# Mutating a nanobody against RelE

The target was the bacterial addiction module toxin RelE.

Target sequence: MNHKADPPRRYRIHPSNRYERDIGKLKKSGANLQKLEWVIDALVAGKVLPDRYKDHELRGILKGIRECHIAPDWLLMYRKDNQKLILLLVRTGSHRDVLGIE

Starting nanobody, numbered sequentially rather than by an antibody scheme: QVQLQESGGGLVQAGGSLRLSCTTSGRTSIIRLLSWFRQAPGEEREFVGAIRLSDGSTYYADSVKGRFTISRDNAKNTFYLQMNSLKTEDTAVYYCAAAVAALARRPEEFQYWGQGTQVTVSS

Folding the sequences together gives this model.
Amino acid sequence: MNHKADPPRRYRIHPSNRYERDIGKLKKSGANLQKLEWVIDALVAGKVLPDRYKDHELRGILKGIRECHIAPDWLLMYRKDNQKLILLLVRTGSHRDVLGIE
Amino acid sequence: QVQLQESGGGLVQAGGSLRLSCTTSGRTSIIRLLSWFRQAPGEEREFVGAIRLSDGSTYYADSVKGRFTISRDNAKNTFYLQMNSLKTEDTAVYYCAAAVAALARRPEEFQYWGQGTQVTVSS
Repeated sequence: MNHKADPPRRYRIHPSNRYERDIGKLKKSGANLQKLEWVIDALVAGKVLPDRYKDHELRGILKGIRECHIAPDWLLMYRKDNQKLILLLVRTGSHRDVLGIE
Repeated sequence: QVQLQESGGGLVQAGGSLRLSCTTSGRTSIIRLLSWFRQAPGEEREFVGAIRLSDGSTYYADSVKGRFTISRDNAKNTFYLQMNSLKTEDTAVYYCAAAVAALARRPEEFQYWGQGTQVTVSS
């Protein structure tokens, strides 16, 4: 008896209001949004990001939120709800803008 | 937020052509994909086609490939669906939609929707 492979899980994106503002700022600064697009597409498809993105869960009050590095000074903060298949986009931008660290 | 508004629907004879428009407004910087869907009575919304904002590439459902073309006019914050060689089975309410992801086909992957415009193709 052959089991059909399950279709890939696809997450529905929910961008936060702050993420929307962050994107506006990045576009004005001339950031290459295609780098971010690739990462978001991979997350939507349920793929594991390559090691170079340094994807990891945050600790403390941000527990449950994940962070990855789009580029050296470019973070994406996100959360996945695996029961509802929701990808919450929390923040994106420089370490300073997202984390308040210079 | 993002708002979308369709226009250009109407009655057209089979074999004819019609162009739909969708204007976008609000926090549009977040949009990476613009799409058309359609829904006939008693059916689910069906993907028609999309245009990726990063490079202008387009992709279409097999049922409309070669007959429908999506294009955009950045100066007017508007994108279009040019429908040629229309068939009676193209009769539906047409919706424009926008997504934060750069690649999507299922309605649930789109965060923003217009109200729809009726297209009726008569024999």

Every structure and binding outcome described here was predicted by computation, not measured.

## 1. V100A+A101M

V100A+A101M amounted to a large downgrade in predicted binding, and the starting design remained the baseline. In the binder's CDR3, V100 had rested against target I13, while A101 had grazed target I13, D41 and V44. The mutant could not be placed reliably on the target. Alanine may have given up hydrophobic contact, or methionine may have crowded a tight space, but the effects were not separated.

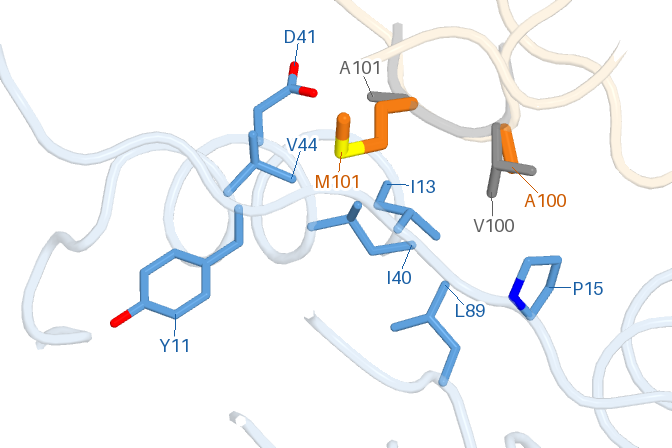
V100A+A101M laid onto the baseline pose near target I13, P15, D41 and V44, with old side chains in gray, new ones in orange and target residues in blue. Only one of the repeated predictions is pictured each time, with dashes for its possible hydrogen bonds; the discussion ignores those that don't recur across predictions.

## 2. V100T

Under V100T, predicted affinity fell steeply. The baseline valine had packed against target I13, whereas the mutant had no dependable binding mode. Threonine is close to valine in shape but replaces a methyl with a hydroxyl, so the loss suggested that this part of the target required a nonpolar partner.

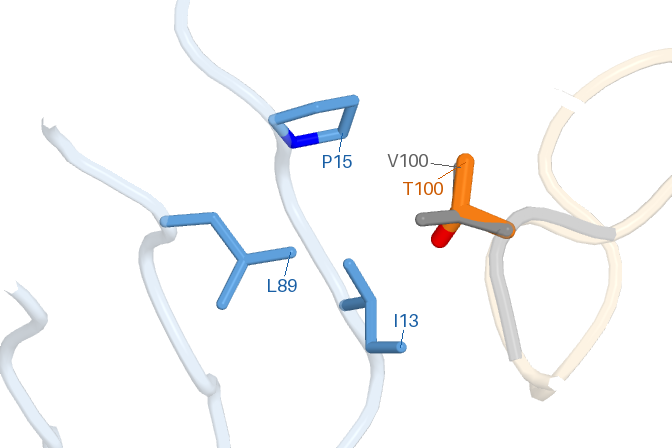
V100T laid onto the baseline pose beside target I13, P15 and L89.

## 3. S29D+S54N+A102G

With S29D+S54N+A102G engineered in, the nanobody was predicted to be a far looser partner. In the baseline, S29 of CDR1 had skimmed target I23, G24 and K27, and S54 of CDR2 had leaned on target Q34. A102 of CDR3 had packed against target E37 and hydrogen-bonded through its backbone to target D41. The mutant's placement was uncertain. A charge beside target I23 or a more flexible CDR3 could have been costly, but no mutation could be singled out.

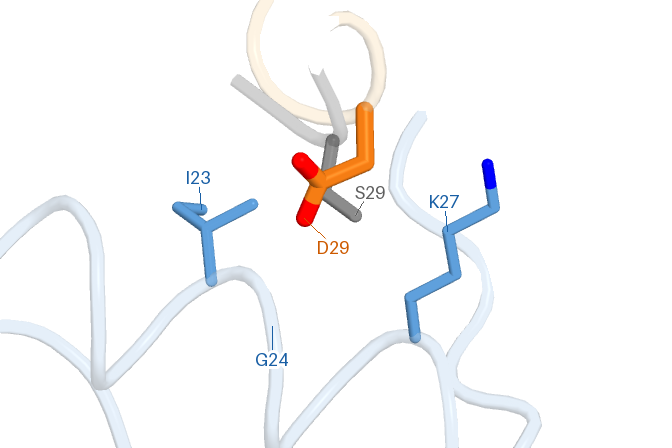
S29D beside target I23, G24 and K27.

## 4. E108D

After E108D, the binder showed roughly the same computed affinity as the baseline, and the mutation was not kept. The shorter acidic side chain in CDR3 still lay against target R12, suggesting that either length served. Binder R52 also gained a salt bridge to target E37, without evident net benefit.

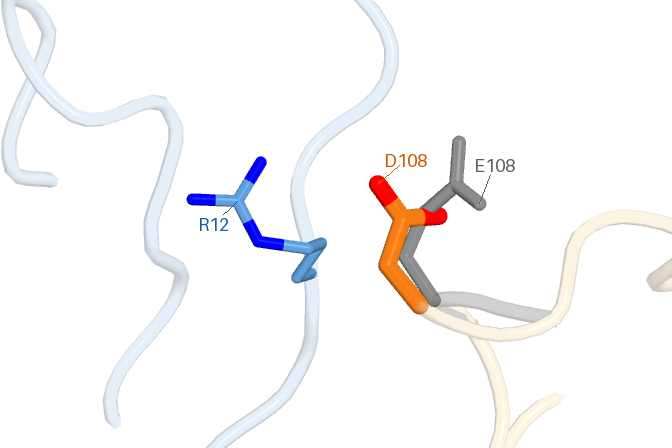
E108D next to target R12.

## 5. R27Y+A102Y+Q111Y

For R27Y+A102Y+Q111Y, the computed verdict was strongly detrimental. R27 of CDR1 had lain against target E20 and R21, forming a salt bridge with E20. In CDR3, A102 had sat against target E37, and Q111 had packed against target I13 and hydrogen-bonded to its backbone. No credible complex emerged with the tyrosines, possibly because at least one ring was too bulky for its site.

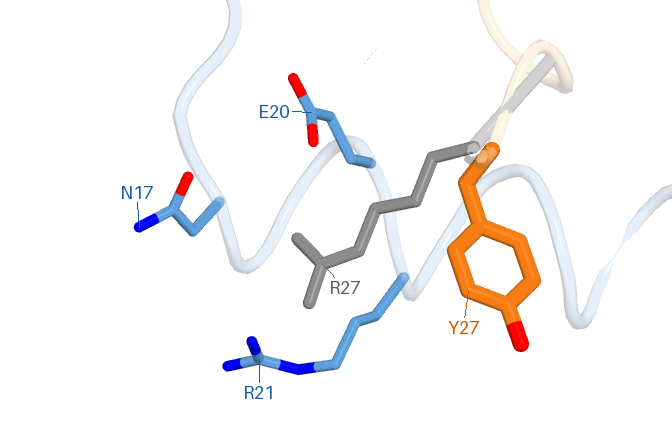
R27Y laid onto the baseline pose near target N17, E20 and R21.

## 6. S29T+A101S+A102L

With S29T+A101S+A102L in place, modelled binding was weaker than for the baseline. Binder T29 packed against target K27, and binder S101 formed a hydrogen bond to target D41. However, L102 lost the alanine's packing against target E37 and its backbone hydrogen bond to D41, which it now only brushed.

Elsewhere, binder R32 gained a hydrogen bond to the target E37 backbone and a salt bridge to D41, and binder L103 settled against D41, while binder S54 left target Q34. Leucine may have shifted CDR3 at a cost that the new contacts did not repay, although it was not tested alone.

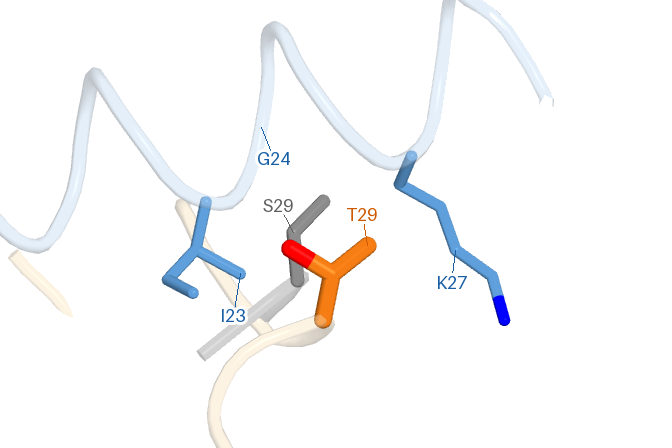
S29T beside target I23, G24 and K27.

## 7. S29A

S29A amounted to an upgrade in predicted binding and became the baseline. Where serine had only skimmed the target helix, alanine packed against target I23 and K27. Removing the hydroxyl plausibly gave a better match to the isoleucine and the aliphatic stem of the lysine. The gain came even though binder R32 no longer packed against target E37.

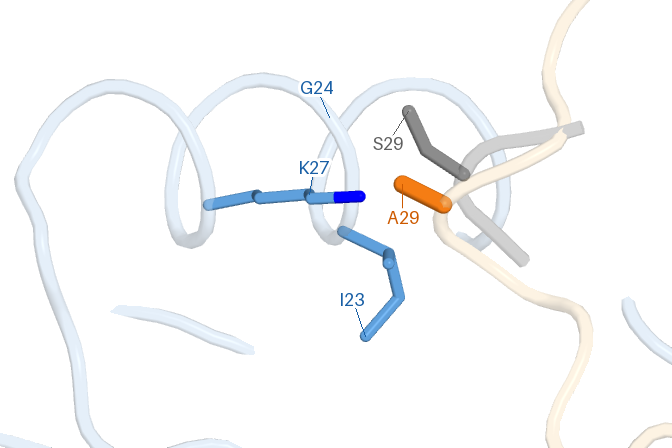
S29A beside target I23, G24 and K27.

## 8. I30Y+R52N+Q111F

Under I30Y+R52N+Q111F, computed affinity dropped sharply. I30 of CDR1 had nestled against target P15, Y19 and E20, R52 of CDR2 had just reached target E37, and binder Q111 had engaged target I13. The mutant had no trustworthy pose. Either aromatic ring could have overfilled its site, and a phenylalanine side chain could not reproduce the glutamine's hydrogen bond to the target backbone.

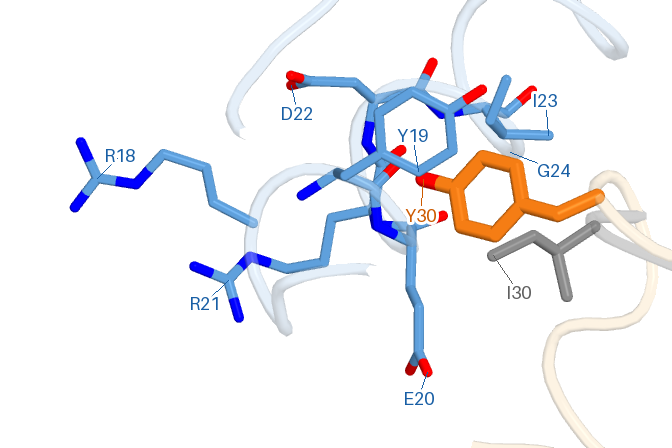
I30Y laid onto the baseline pose along target residues R18 to G24.

## 9. I30V+V100I

Once I30V+V100I was built in, the nanobody was predicted to be a tighter partner, and both mutations were carried forward. Binder V30 kept contact with target E20 but exchanged target P15 and Y19 for I23. The longer binder I100 retained target I13 and extended to P15. The paired changes may have let CDR1 and CDR3 share this hydrophobic surface more snugly, but neither could be credited alone.

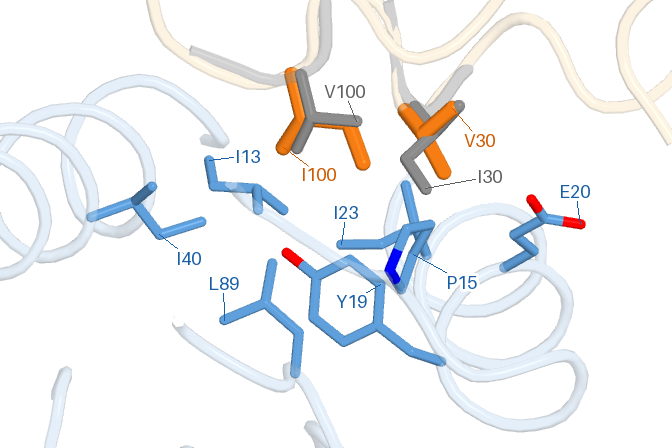
I30V+V100I among target I13, P15, Y19, E20 and I23.

## 10. L33V+E108D+E109D

After L33V+E108D+E109D, the binder showed a gain in predicted affinity, and this mutant became the baseline. Position 33 of CDR1 made no persistent target contact as either leucine or valine. In CDR3, D108 kept the packing against target R12, and D109 kept the salt bridge to target R10. Binder L103 gained packing against target D41, while binder Q111 lost its hydrogen bond to the target I13 backbone. These contacts did not clearly explain the improvement.

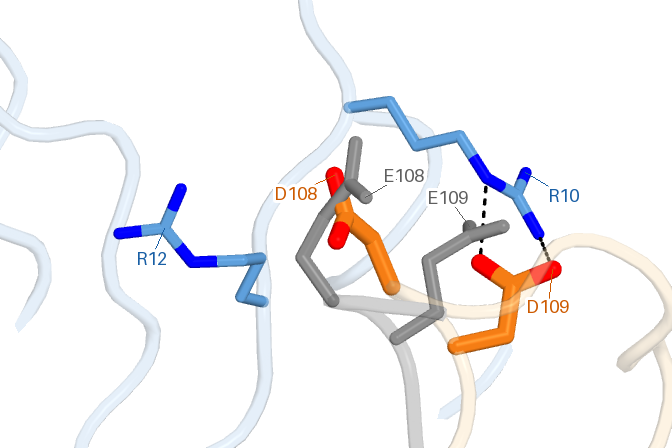
E108D+E109D next to target R10 and R12.

## 11. L103G

For L103G, the computed verdict was inconsequential, and leucine was retained. Glycine gave up the packing against target D41 but preserved the backbone hydrogen bonds to target R10 and D41, and binder R32 again packed against target E37. This CDR3 position therefore seemed to act mainly through its backbone.

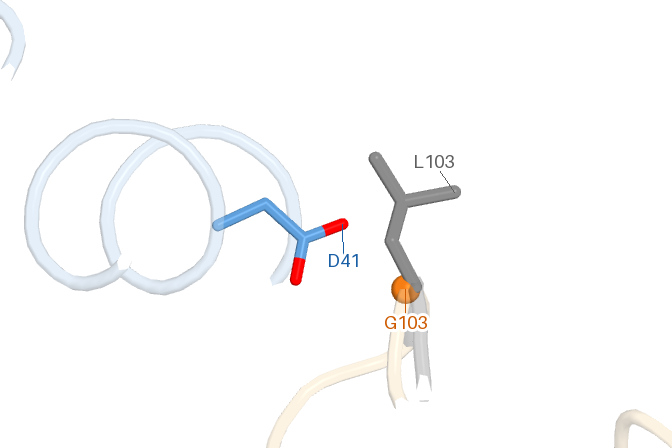
L103G next to target D41.

## 12. R27D

With R27D in place, predicted binding was about the same as for the baseline, which was kept. The arginine had formed a salt bridge with target E20 and a hydrogen bond to the target N17 backbone, but had also lain against the positively charged target R21. Aspartate retained only the packing against E20, now a neighbor of like charge. The mixed charges on this stretch of helix may have left neither residue with an advantage.

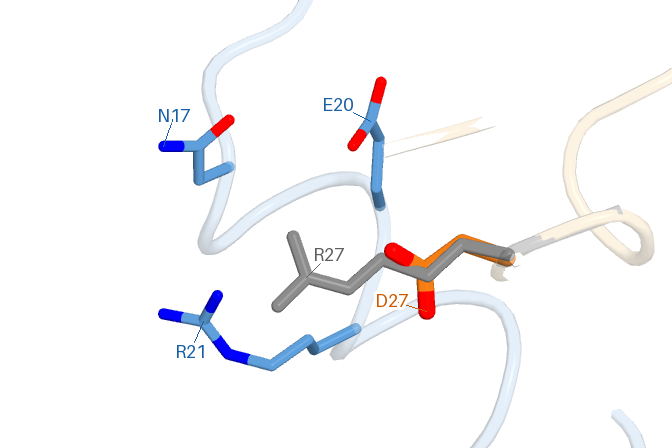
R27D near target N17, E20 and R21.

## 13. R27N+S54V+I100Y

R27N+S54V+I100Y represented a severe downgrade in modelled binding. In the baseline, binder R27 had paired with target E20, binder S54 had touched target Q34, and binder I100 had covered target I13 and P15. The mutant's contacts could not be assigned with confidence. Because position 27 had tolerated a charge reversal and position 100 had not tolerated threonine, the large, hydroxyl-bearing tyrosine was a plausible cause, though an unproven one.

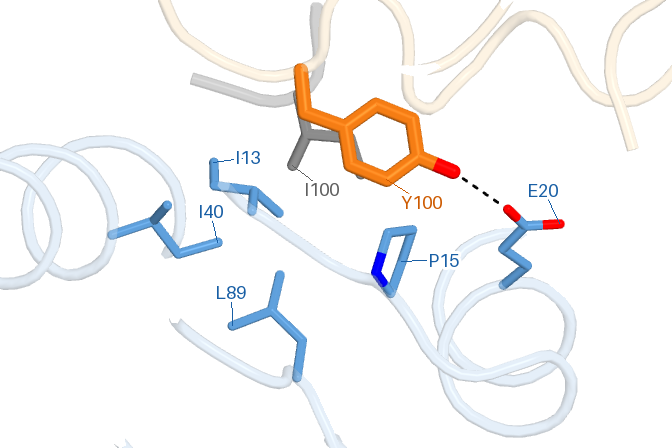
I100Y among target I13, P15, E20, I40 and L89.

## 14. V30Y+Q111W

Under V30Y+Q111W, expected affinity went down steeply. Binder V30 had fitted against target E20 and I23, and binder Q111 against target I13, but the mutant found no well-defined position. As in mutant 8, aromatic rings entered both sites together, which suggested limited room at one or both.

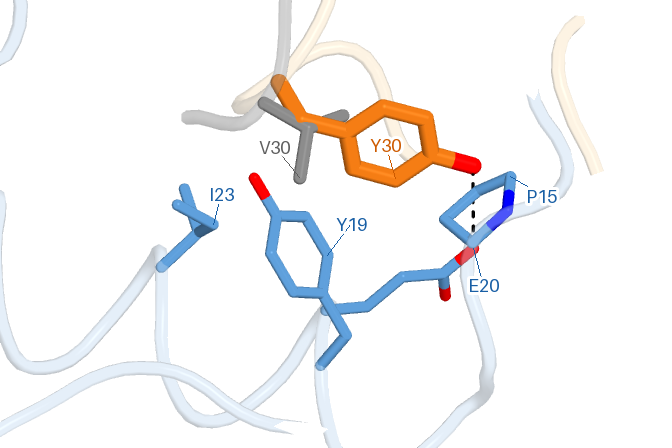
V30Y near target P15, Y19, E20 and I23.

## 15. L103D

With L103D introduced, the nanobody became a much looser partner in the prediction. Leucine had rested on target D41 while its backbone bonded to target R10 and D41, and the aspartate mutant yielded no reliable complex. Since glycine had been tolerated here, loss of the leucine was an unlikely explanation. Repulsion between the new carboxylate and target D41 fitted both results better.

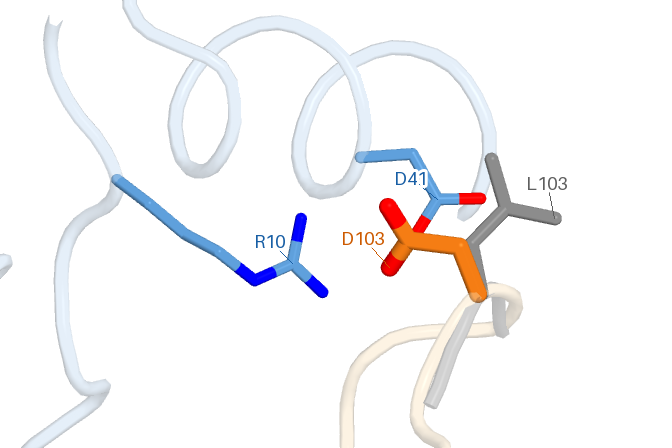
L103D laid onto the baseline pose near target R10 and D41.

## 16. D109P

After D109P, the binder showed a large loss of predicted affinity relative to the baseline. The aspartate had formed a salt bridge with target R10, and the mutant could not be positioned convincingly. Proline both removes the charge and restricts the backbone, so the lost pairing, a distorted CDR3 or both could have been responsible.

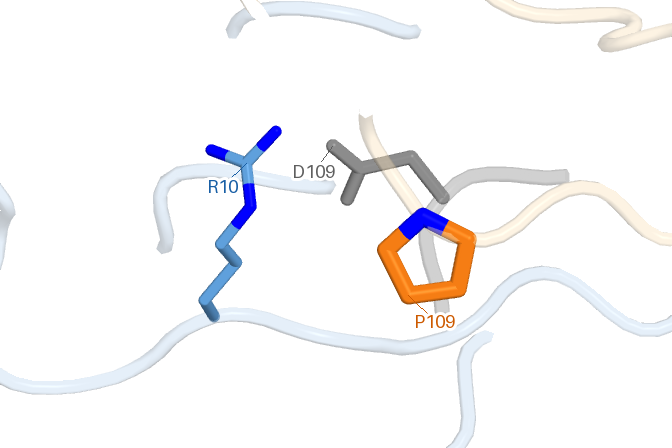
D109P laid onto the baseline pose next to target R10.

## 17. A29S+D108E

With A29S+D108E in place, computed binding was weaker than for the baseline, and neither reversion was kept. Binder S29 still packed against target I23 but no longer against K27, whereas binder E108 met target R12 as aspartate had. Because S29A alone had helped and E108D alone had been neutral, the returning serine was the likelier cause.

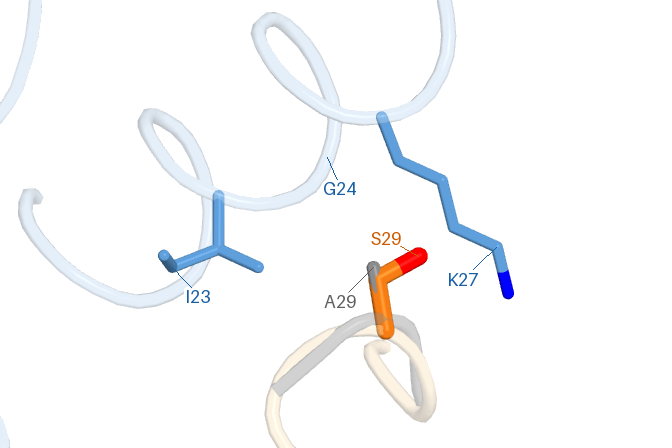
A29S beside target I23, G24 and K27.

## The resulting design and the preferences of RelE

The best design was mutant 10, which carried S29A+I30V+L33V+V100I+E108D+E109D relative to the start. It was predicted to bind far better than the starting nanobody, with a confidently modelled interface.

Final sequence: QVQLQESGGGLVQAGGSLRLSCTTSGRTAVIRVLSWFRQAPGEEREFVGAIRLSDGSTYYADSVKGRFTISRDNAKNTFYLQMNSLKTEDTAVYYCAAAIAALARRPDDFQYWGQGTQVTVSS

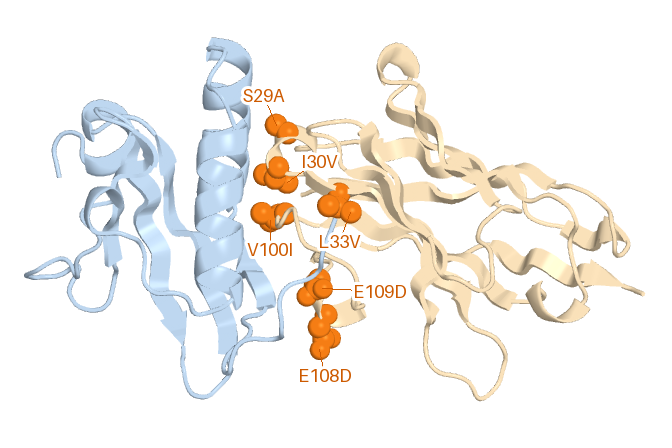
The final complex, with RelE in pale blue, the nanobody in pale orange and the side chains that differ from the start as orange spheres.

The predictions favored compact, nonpolar side chains against the target's hydrophobic surface. Binder A29 met target I23 and K27 and was the only gain isolated by a single mutation. Binder V30, against target E20 and I23, and binder I100, against target I13 and P15, were favored as a pair.

Around this surface, the favored design placed acidic residues at binder positions 108 and 109, opposite target R12 and R10. The backbone of binder A102 and L103 bonded to target D41, with L103 also reaching R10. Binder R32 paired with target E37, binder Q1 and Y112 hydrogen-bonded to target E20, and binder S54 and Q111 rested on target Q34 and I13, respectively, although none of these was mutated alone. The side chains of binder R27 and L103 appeared less important, as aspartate and glycine, respectively, replaced them with little predicted effect.

The predictions argued against threonine at binder position 100, a negative charge at 103 and proline at 109. Every mutant with an aromatic residue at binder position 30, 100, 102 or 111 also fared far worse, although each carried other mutations. Overall, modelled binding to RelE benefited from small adjustments in fit rather than from bulky additions.